# Stepwise edits to a minibinder against RsfS

The target is the ribosomal silencing factor RsfS from Liquorilactobacillus.

Target sequence: MKNLKLLKTIVNAADDKHAEDIVILDVQQLTAVADQFVIMQADSQRQVQAIAEEIEEKVTAEDYQISQIDGKNSKSWVLIDLGDVIVHIFQTETRKFYNLEKLWSQAPQLDLGQLTE

Starting binder sequence: FSEEIIEELRERARSQMRENVRELLEKRDELSEEEIIEEVKPFMRAFGLAKNEEEAEREIREAIEEFQ

Here is the predicted structure of the unmutated complex.
Amino acid sequence: MKNLKLLKTIVNAADDKHAEDIVILDVQQLTAVADQFVIMQADSQRQVQAIAEEIEEKVTAEDYQISQIDGKNSKSWVLIDLGDVIVHIFQTETRKFYNLEKLWSQAPQLDLGQLTE
Amino acid sequence: FSEEIIEELRERARSQMRENVRELLEKRDELSEEEIIEEVKPFMRAFGLAKNEEEAEREIREAIEEFQ
């Protein structure tokens, strides 16, 4: 699995802040923007921010570079661009509104079982 | 995935972006143009619809103008 260490870091940080419904899409055959999307949700804007901050802290502690963070002010959709991996953190209603998974329905979902310990 | 399927996905994403802008304008009439731009910018990046942030903002402004 490409980017396994980074994906583990992201998922473990998200779990520490109780992110819900974490999905990993293998998008490398469908777009040039990344290898994987990591999509997750939380019930409040405060929790979205907490998840984003934890992911930012943990990936930078392991010397990964953040290219850009979008949506930090709105807190309803935060996008963390790590180059090969893009993290999408949604408030629950915003995830339903944009429905990225439907538009990426042809992307394989990766098994989270290898990422959690 | 063929180049045709990838381009079709991009066109579907662009259409969806415009619909999201329309819905924001209709349902959230208190939002400023800049607030709508910030709300929609992650979509542009998720689908690679613009090569940089300036171009992404320009395309979102064009969508706002089309629906006002």
């Amino acid at each position: 699995m490409k980017n396994l260490k980074l994906l583990k870091t992201i998922v473990n940080a998200a779990d520490d802040k109780h992110a819900e419904d974490i999905v990993i899409l293998d998008v490398q055959q469908l777009t040039a923007v990344a290898d994987q999307f990591v999509i997750m949700q939380a019930d409040s804007q405060r929790q979205v921010q907490a998840i984003a901050e934890e992911i930012e802290e943990k990936v930078t502690a392991e010397d990964y570079q953040i290219s850009q963070i979008d949506g930090k002010n709105s807190k309803s959709w935060v996008l963390i661009d790590l180059g090969d991996v893009i993290v999408h953190i949604f408030q629950t209603e915003t995830r339903k509104f944009y429905n990225l998974e439907k538009l990426w329905s042809q992307a394989p979902q990766l098994d989270l079982g290898q990422l959690t310990e | 995935f063929s180049e045709e399927i990838i381009e079709e996905l991009r066109e579907r994403a662009r259409s969806q972006m415009r619909e999201n802008v329309r819905e924001l304008l209709e349902k959230r009439d208190e939002l400023s143009e800049e607030e709508i731009i910030e709300e929609v910018k992650p979509f542009m990046r998720a689908f690679g619809l613009a090569k940089n942030e300036e171009e992404a903002e320009r395309e979102i402004r064009e969508a706002i103008e089309e629906f006002q």

All structures, and the direction of every change in binding, were computed; no measurement has confirmed them.

## Step 1: F1V + I5A

F1V changed the binder's N-terminal loop and I5A the first helix. The pair gave a better predicted binder than the start and became the incumbent. The start had no reliably predicted pose, so the old contacts of F1 and I5 are unknown. In the new model V1 packed against target L30, while A5 held no lasting contact. The small, nonpolar valine suits a leucine, but the pair was tested together and neither edit can be credited alone.

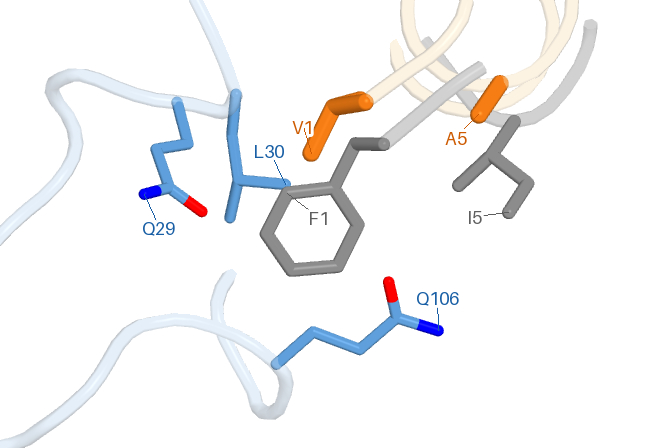
Close-up of F1V and I5A, with the old side chains in gray, the new ones in orange and target residues Q29, L30 and Q106 in blue. Only one of the repeated predictions is pictured each time, with dashes for its possible hydrogen bonds; the text goes by what most predictions agree on, which may be fewer bonds.

## Step 2: V40D + R45Q

Both edits fell in the binder's second helix. Together they made a much poorer predicted binder, and the incumbent stayed. There, V40 only grazed target Y98, whereas R45 hydrogen-bonded to Q68, packed on Q68, L79 and D81, and formed salt bridges with D70 and D81. The edited design had no dependable pose, so its contacts cannot be read. A likely factor is charge: glutamine cannot pair ionically with the two aspartates. The share due to V40D is unresolved.

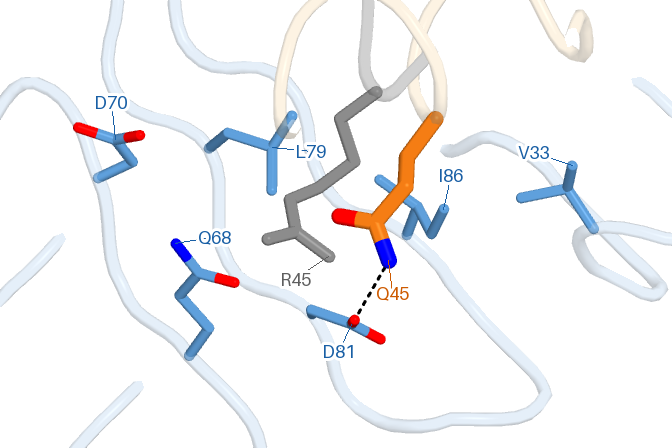
Close-up of R45Q, with target residues V33, Q68, D70, L79, D81 and I86.

## Step 3: I6N + N20D + F43W

I6N and N20D changed the first helix, F43W the second. Predicted affinity was far lower with all three, and the incumbent was kept. In it, I6 packed on target L30, N20 on F97 and Y98, and F43 on W77, Y98, L100 and L103. No trustworthy pose remained to show what replaced these contacts. One possible reason is that I6N put a polar group where a nonpolar one had met a leucine, but the test does not separate the three edits.

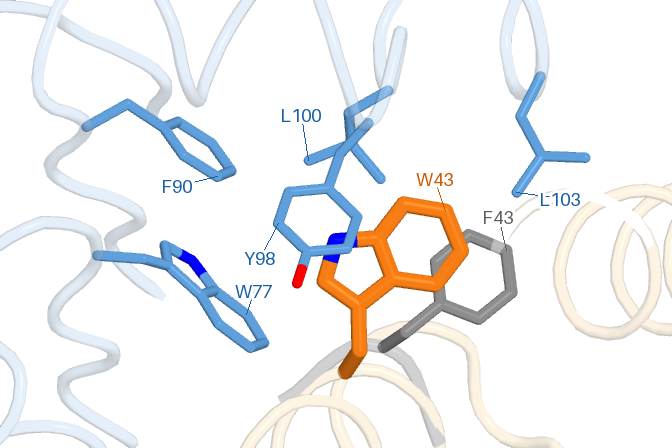
Close-up of F43W, with target residues W77, F90, Y98, L100 and L103.

## Step 4: P42I

This single edit, in the second helix, produced a much better predicted binder and was carried forward. P42 already packed on target W77 and L79; I42 kept both and added packing on D70. Nearby, the binder's E39 gained a hydrogen bond to Y98. Isoleucine's larger nonpolar side chain probably suits the surface formed by W77 and L79. Because nothing else was changed, the gain belongs to this edit.

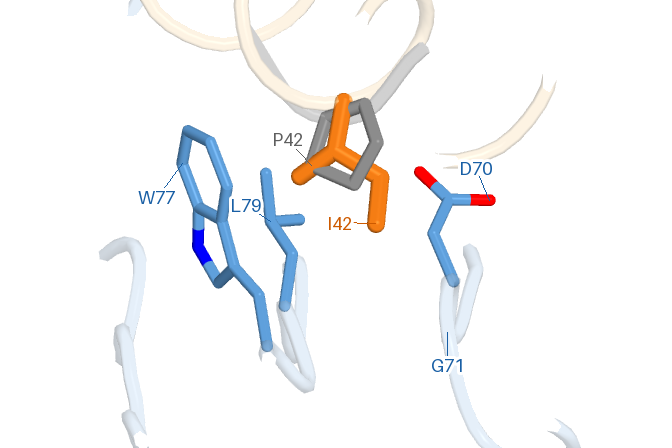
Close-up of P42I, with target residues D70, G71, W77 and L79.

## Step 5: S2N + I6E + A46T

S2N lies in the N-terminal loop, I6E in the first helix and A46T in the second. The modelled interface improved, and all three edits joined the incumbent. S2 had made no stable contact, and N2 only brushed target Q29. I6 had packed on L30; E6 instead packed on T31, hydrogen-bonded to it, and made another hydrogen bond to the backbone of A32. A46 had lightly touched V33, F37, H88 and W104, while T46 packed on F37 and H88. V1 shifted its packing from L30 to T31. Glutamate's ability to hydrogen-bond probably helped at this polar spot, though the gain cannot be divided among the edits.

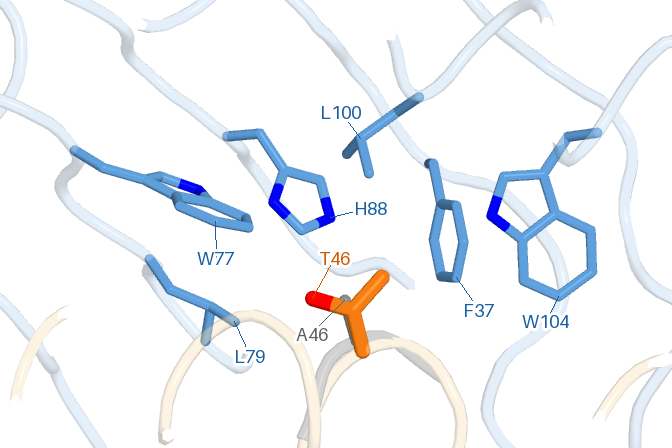
Close-up of A46T, with target residues F37, W77, L79, H88, L100 and W104.

## Step 6: E11K

E11K reversed a charge on the first helix. Predicted affinity was essentially unchanged, and the incumbent remained. Neither E11 nor K11 made a lasting contact with the target, which probably explains why even a full charge reversal mattered so little.

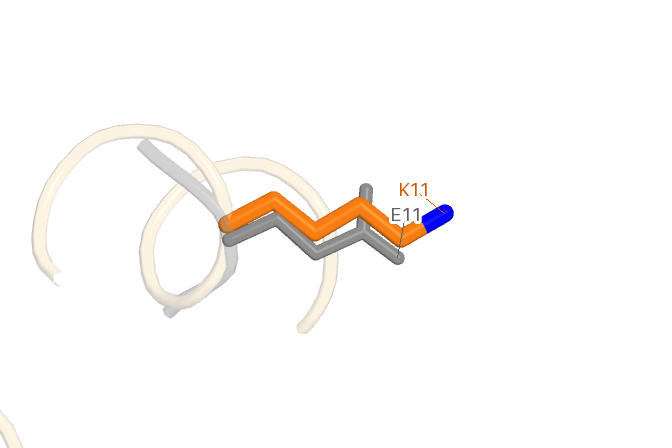
Close-up of E11K, where no target residue is close enough to be drawn.

## Step 7: E6R + R45F

E6R changed the first helix and R45F the second. The result was a much poorer predicted binder, and neither edit was kept. R6 still packed on target T31, added L30, and hydrogen-bonded to the backbone of Q28, but E6's hydrogen bonds to T31 and the A32 backbone were gone. R45 lost its hydrogen bond to Q68 and its salt bridges with D70 and D81; F45 merely skimmed V33, Q68 and D70. V1's packing on T31 and E53's hydrogen bond to Q68 also disappeared. An uncharged phenylalanine beside two aspartates is a plausible cause, but E6R may have contributed.

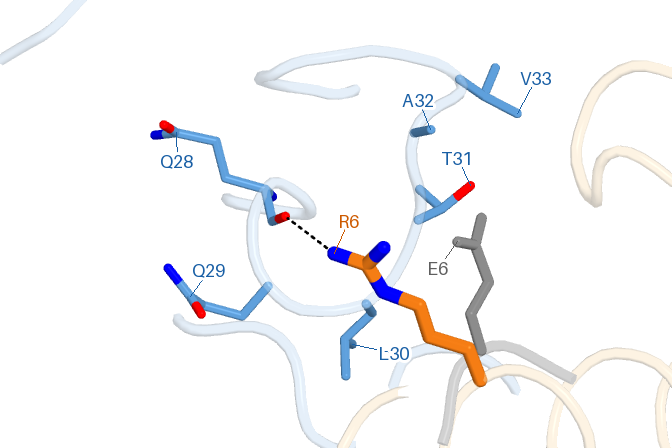
Close-up of E6R, with target residues Q28, Q29, L30, T31, A32 and V33.

## Step 8: L24K + D29G + R45K

L24K sits in the first helix, D29G in the loop after it, and R45K in the second helix. The modelled interface scarcely changed in quality, and the incumbent stayed. K24 packed on target F97, as L24 had, and also on Y98. Position 29 had no steady contact before or after. K45 kept the hydrogen bond to Q68 and the salt bridges with D70 and D81, and packed on L79 and D81. E38 gained packing on G71 and hydrogen bonds to S74, while F43 lost its packing on L100. Lysine keeps arginine's positive charge, which probably explains why position 45 took the exchange.

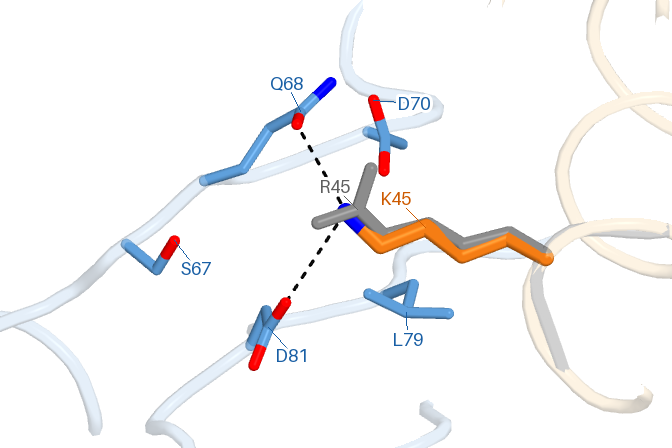
Close-up of R45K, with target residues S67, Q68, D70, L79 and D81.

## Step 9: L24V + G48Y

L24V shortened a side chain in the first helix, and G48Y put a large aromatic one in the loop after the second. Predicted affinity fell sharply, so the incumbent was retained. The contacts do not account for this: V24 still packed on target F97, Y48 packed on V33 where G48 had only grazed it, and R28, E38 and E39 gained contacts with F97, S74 and S76 respectively. Tyrosine's bulk may fit poorly in place of glycine, but the contacts do not show it, and L24V could share the blame.

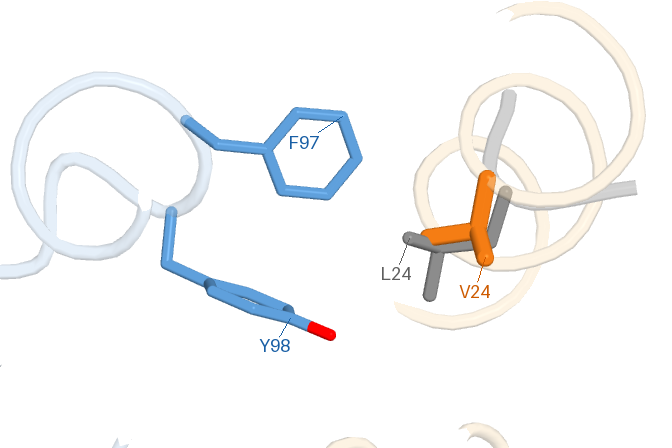
Close-up of L24V, with target residues F97 and Y98.

## Step 10: K27R + R45K

K27R lies in the loop after the first helix and R45K in the second helix. This design was predicted to bind about as well as the incumbent, which was not replaced. K27 had only touched target F97, whereas R27 packed on it. K45 held the hydrogen bond to Q68 and the salt bridge with D81, and packed on L79 and D81, but the salt bridge with D70 was lost. Both edits preserved positive charge, a likely reason for the small effect.

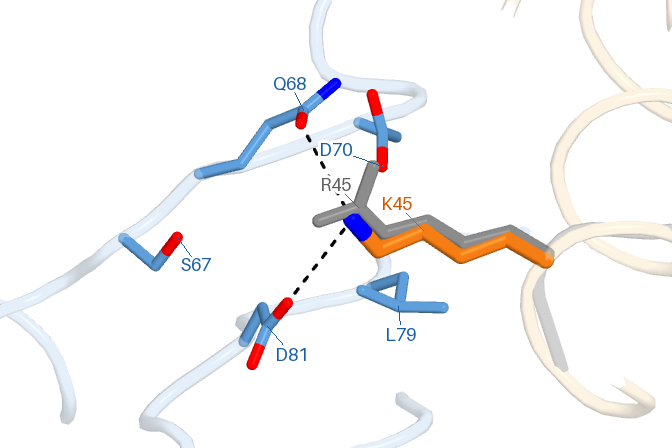
Close-up of R45K, with target residues S67, Q68, D70, L79 and D81.

## Step 11: E7R + K27R

E7R reversed a charge on the first helix, and K27R was again the loop edit. Predicted affinity held level, and the incumbent stood. Position 7 had no steady contact with either side chain, while R27 again packed on target F97 more firmly than K27. Position 7 probably lies too far from the target for its charge to matter much.

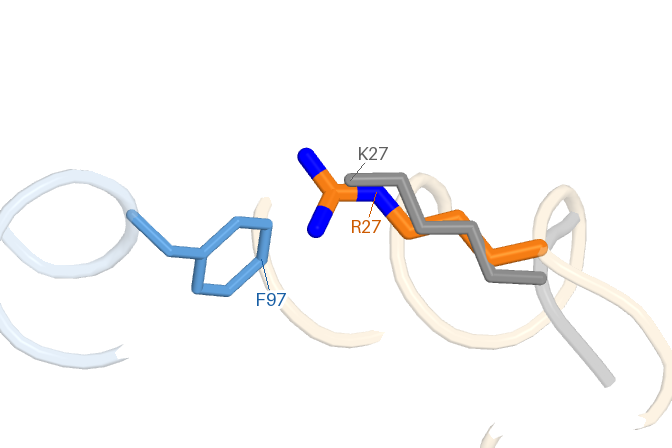
Close-up of K27R, with target residue F97.

## Step 12: V1L + E6D

V1L enlarged the N-terminal side chain, and E6D shortened an acidic one in the first helix. The pair was neither a clearly better nor a clearly poorer predicted binder, and the incumbent stayed. V1 had packed on target T31 alone; L1 packed on L30, T31 and A32. D6 lost E6's hydrogen bonds and only grazed the same three residues, while N2 gained a backbone-to-backbone hydrogen bond with Q29. The larger leucine may have offset what the shorter acid gave up.

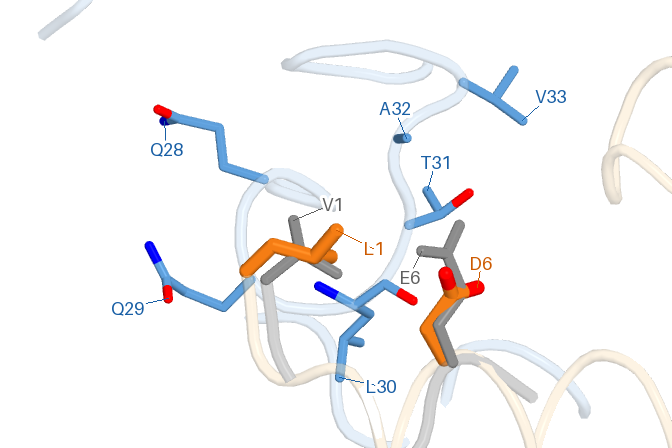
Close-up of V1L and E6D, with target residues Q28, Q29, L30, T31, A32 and V33.

## Step 13: E23V + G48S

E23V removed a charge from the first helix, and G48S made a small addition to the loop after the second. The prediction barely moved, and the incumbent was kept. V23 packed on target F97 just as E23 had, and S48 touched V33 as lightly as G48. R45 lost its packing on L79, and E53 its hydrogen bond to Q68, without a clear penalty. Serine is far smaller than tyrosine, which may be why it was tolerated at position 48.

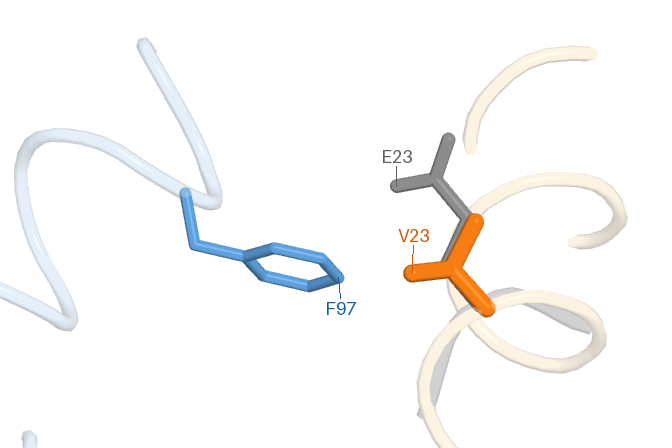
Close-up of E23V, with target residue F97.

## Step 14: E23I

Here position 23 in the first helix was changed alone. The design was on a par with the incumbent in predicted affinity and did not replace it. I23 packed on target F97, as E23 had, and F43 lost its packing on L100. The nonpolar part of glutamate probably serves against this phenylalanine about as well as isoleucine does.

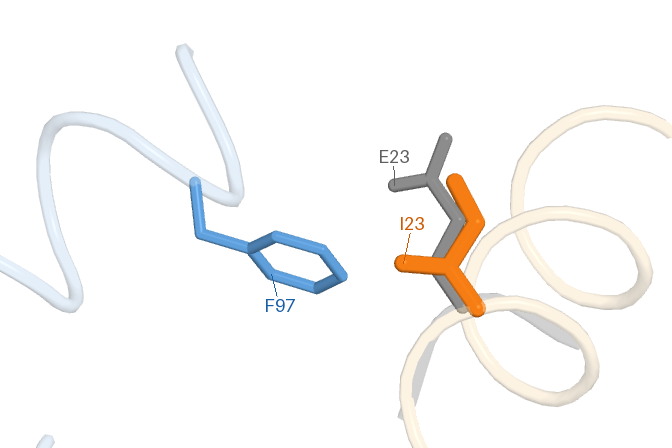
Close-up of E23I, with target residue F97.

## Step 15: K27R

This step tested the loop edit by itself. It made no real difference to the predicted binding, and the incumbent remained. R27 packed on target F97, which K27 had only touched. The firmer contact brought no clear gain, perhaps because the positive charge was the same.

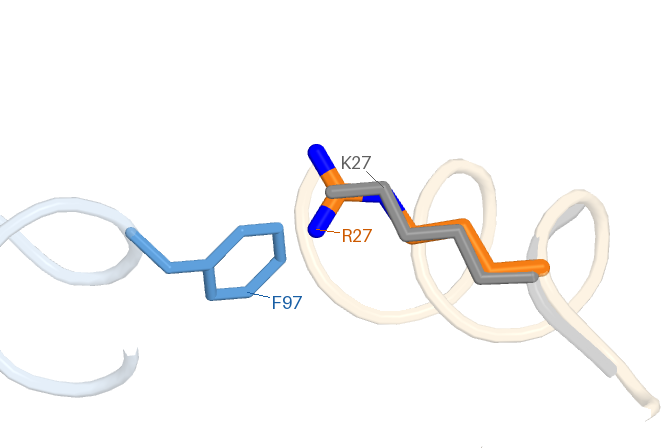
Close-up of K27R, with target residue F97.

## Step 16: N20G

N20G stripped a side chain from the middle of the first helix. It gave a much poorer predicted binder, and the incumbent stayed. N20 had packed on target F97 and Y98; G20 only brushed F97. Q16 gained a hydrogen bond to the backbone of Y98, and E38 gained packing on G71 and a hydrogen bond to N73, but F43 lost its packing on L100. With no side chain, glycine cannot replace asparagine's packing, the likeliest reason for the fall.

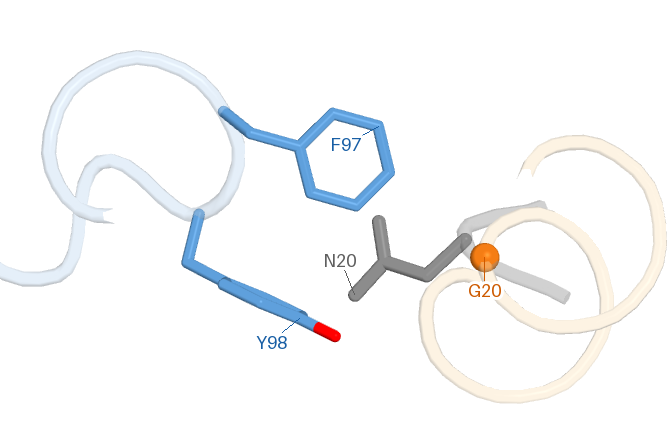
Close-up of N20G, with target residues F97 and Y98.

## The resulting design

The best design was the one reached at step 5, carrying F1V, S2N, I5A, I6E, P42I and A46T. It was a far better predicted binder than the start, with a confidently modelled interface.

Final binder sequence: VNEEAEEELRERARSQMRENVRELLEKRDELSEEEIIEEVKIFMRTFGLAKNEEEAEREIREAIEEFQ

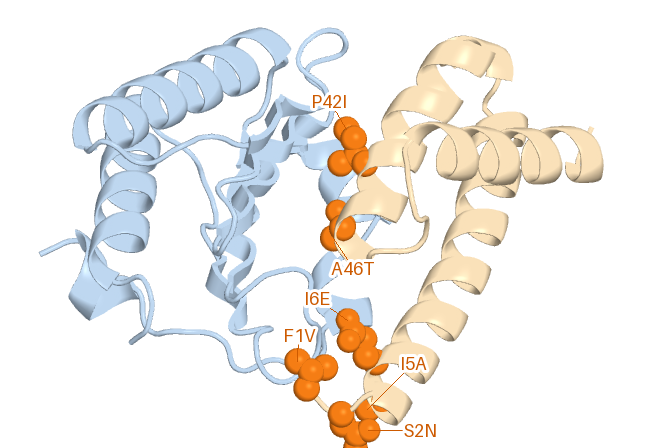
The whole final complex, with the target in pale blue, the binder in pale orange and the side chains that differ from the start as orange spheres.

## What this target wants from a binder

The predictions favor a nonpolar side chain at position 42, against target W77 and L79; isoleucine over proline is the clearest single gain. Beside it, F43 packs on W77, Y98, L100 and L103, and F47 on L100, L103 and W104. Their aromatic bulk appears useful, although F43W was tried only alongside other edits and position 47 was never varied.

Position 45 appears to need a positive charge facing D70 and D81. Lysine held level in two combinations, while glutamine and phenylalanine each appeared in a much poorer pair. Position 20 needs a side chain that packs on F97 and Y98: asparagine does, and glycine alone was costly.

Near T31 and A32, an acidic side chain at position 6 is favored, with a small nonpolar one at position 1, but these edits were never isolated. Positions 23 and 27, around F97, are more forgiving, and charge changes at 7 and 11 did little.

The predictions advise against losing the charge at 45 or the side chain at 20. They also urge caution with tyrosine at 48, where serine was tolerated, though tyrosine was tested only together with L24V.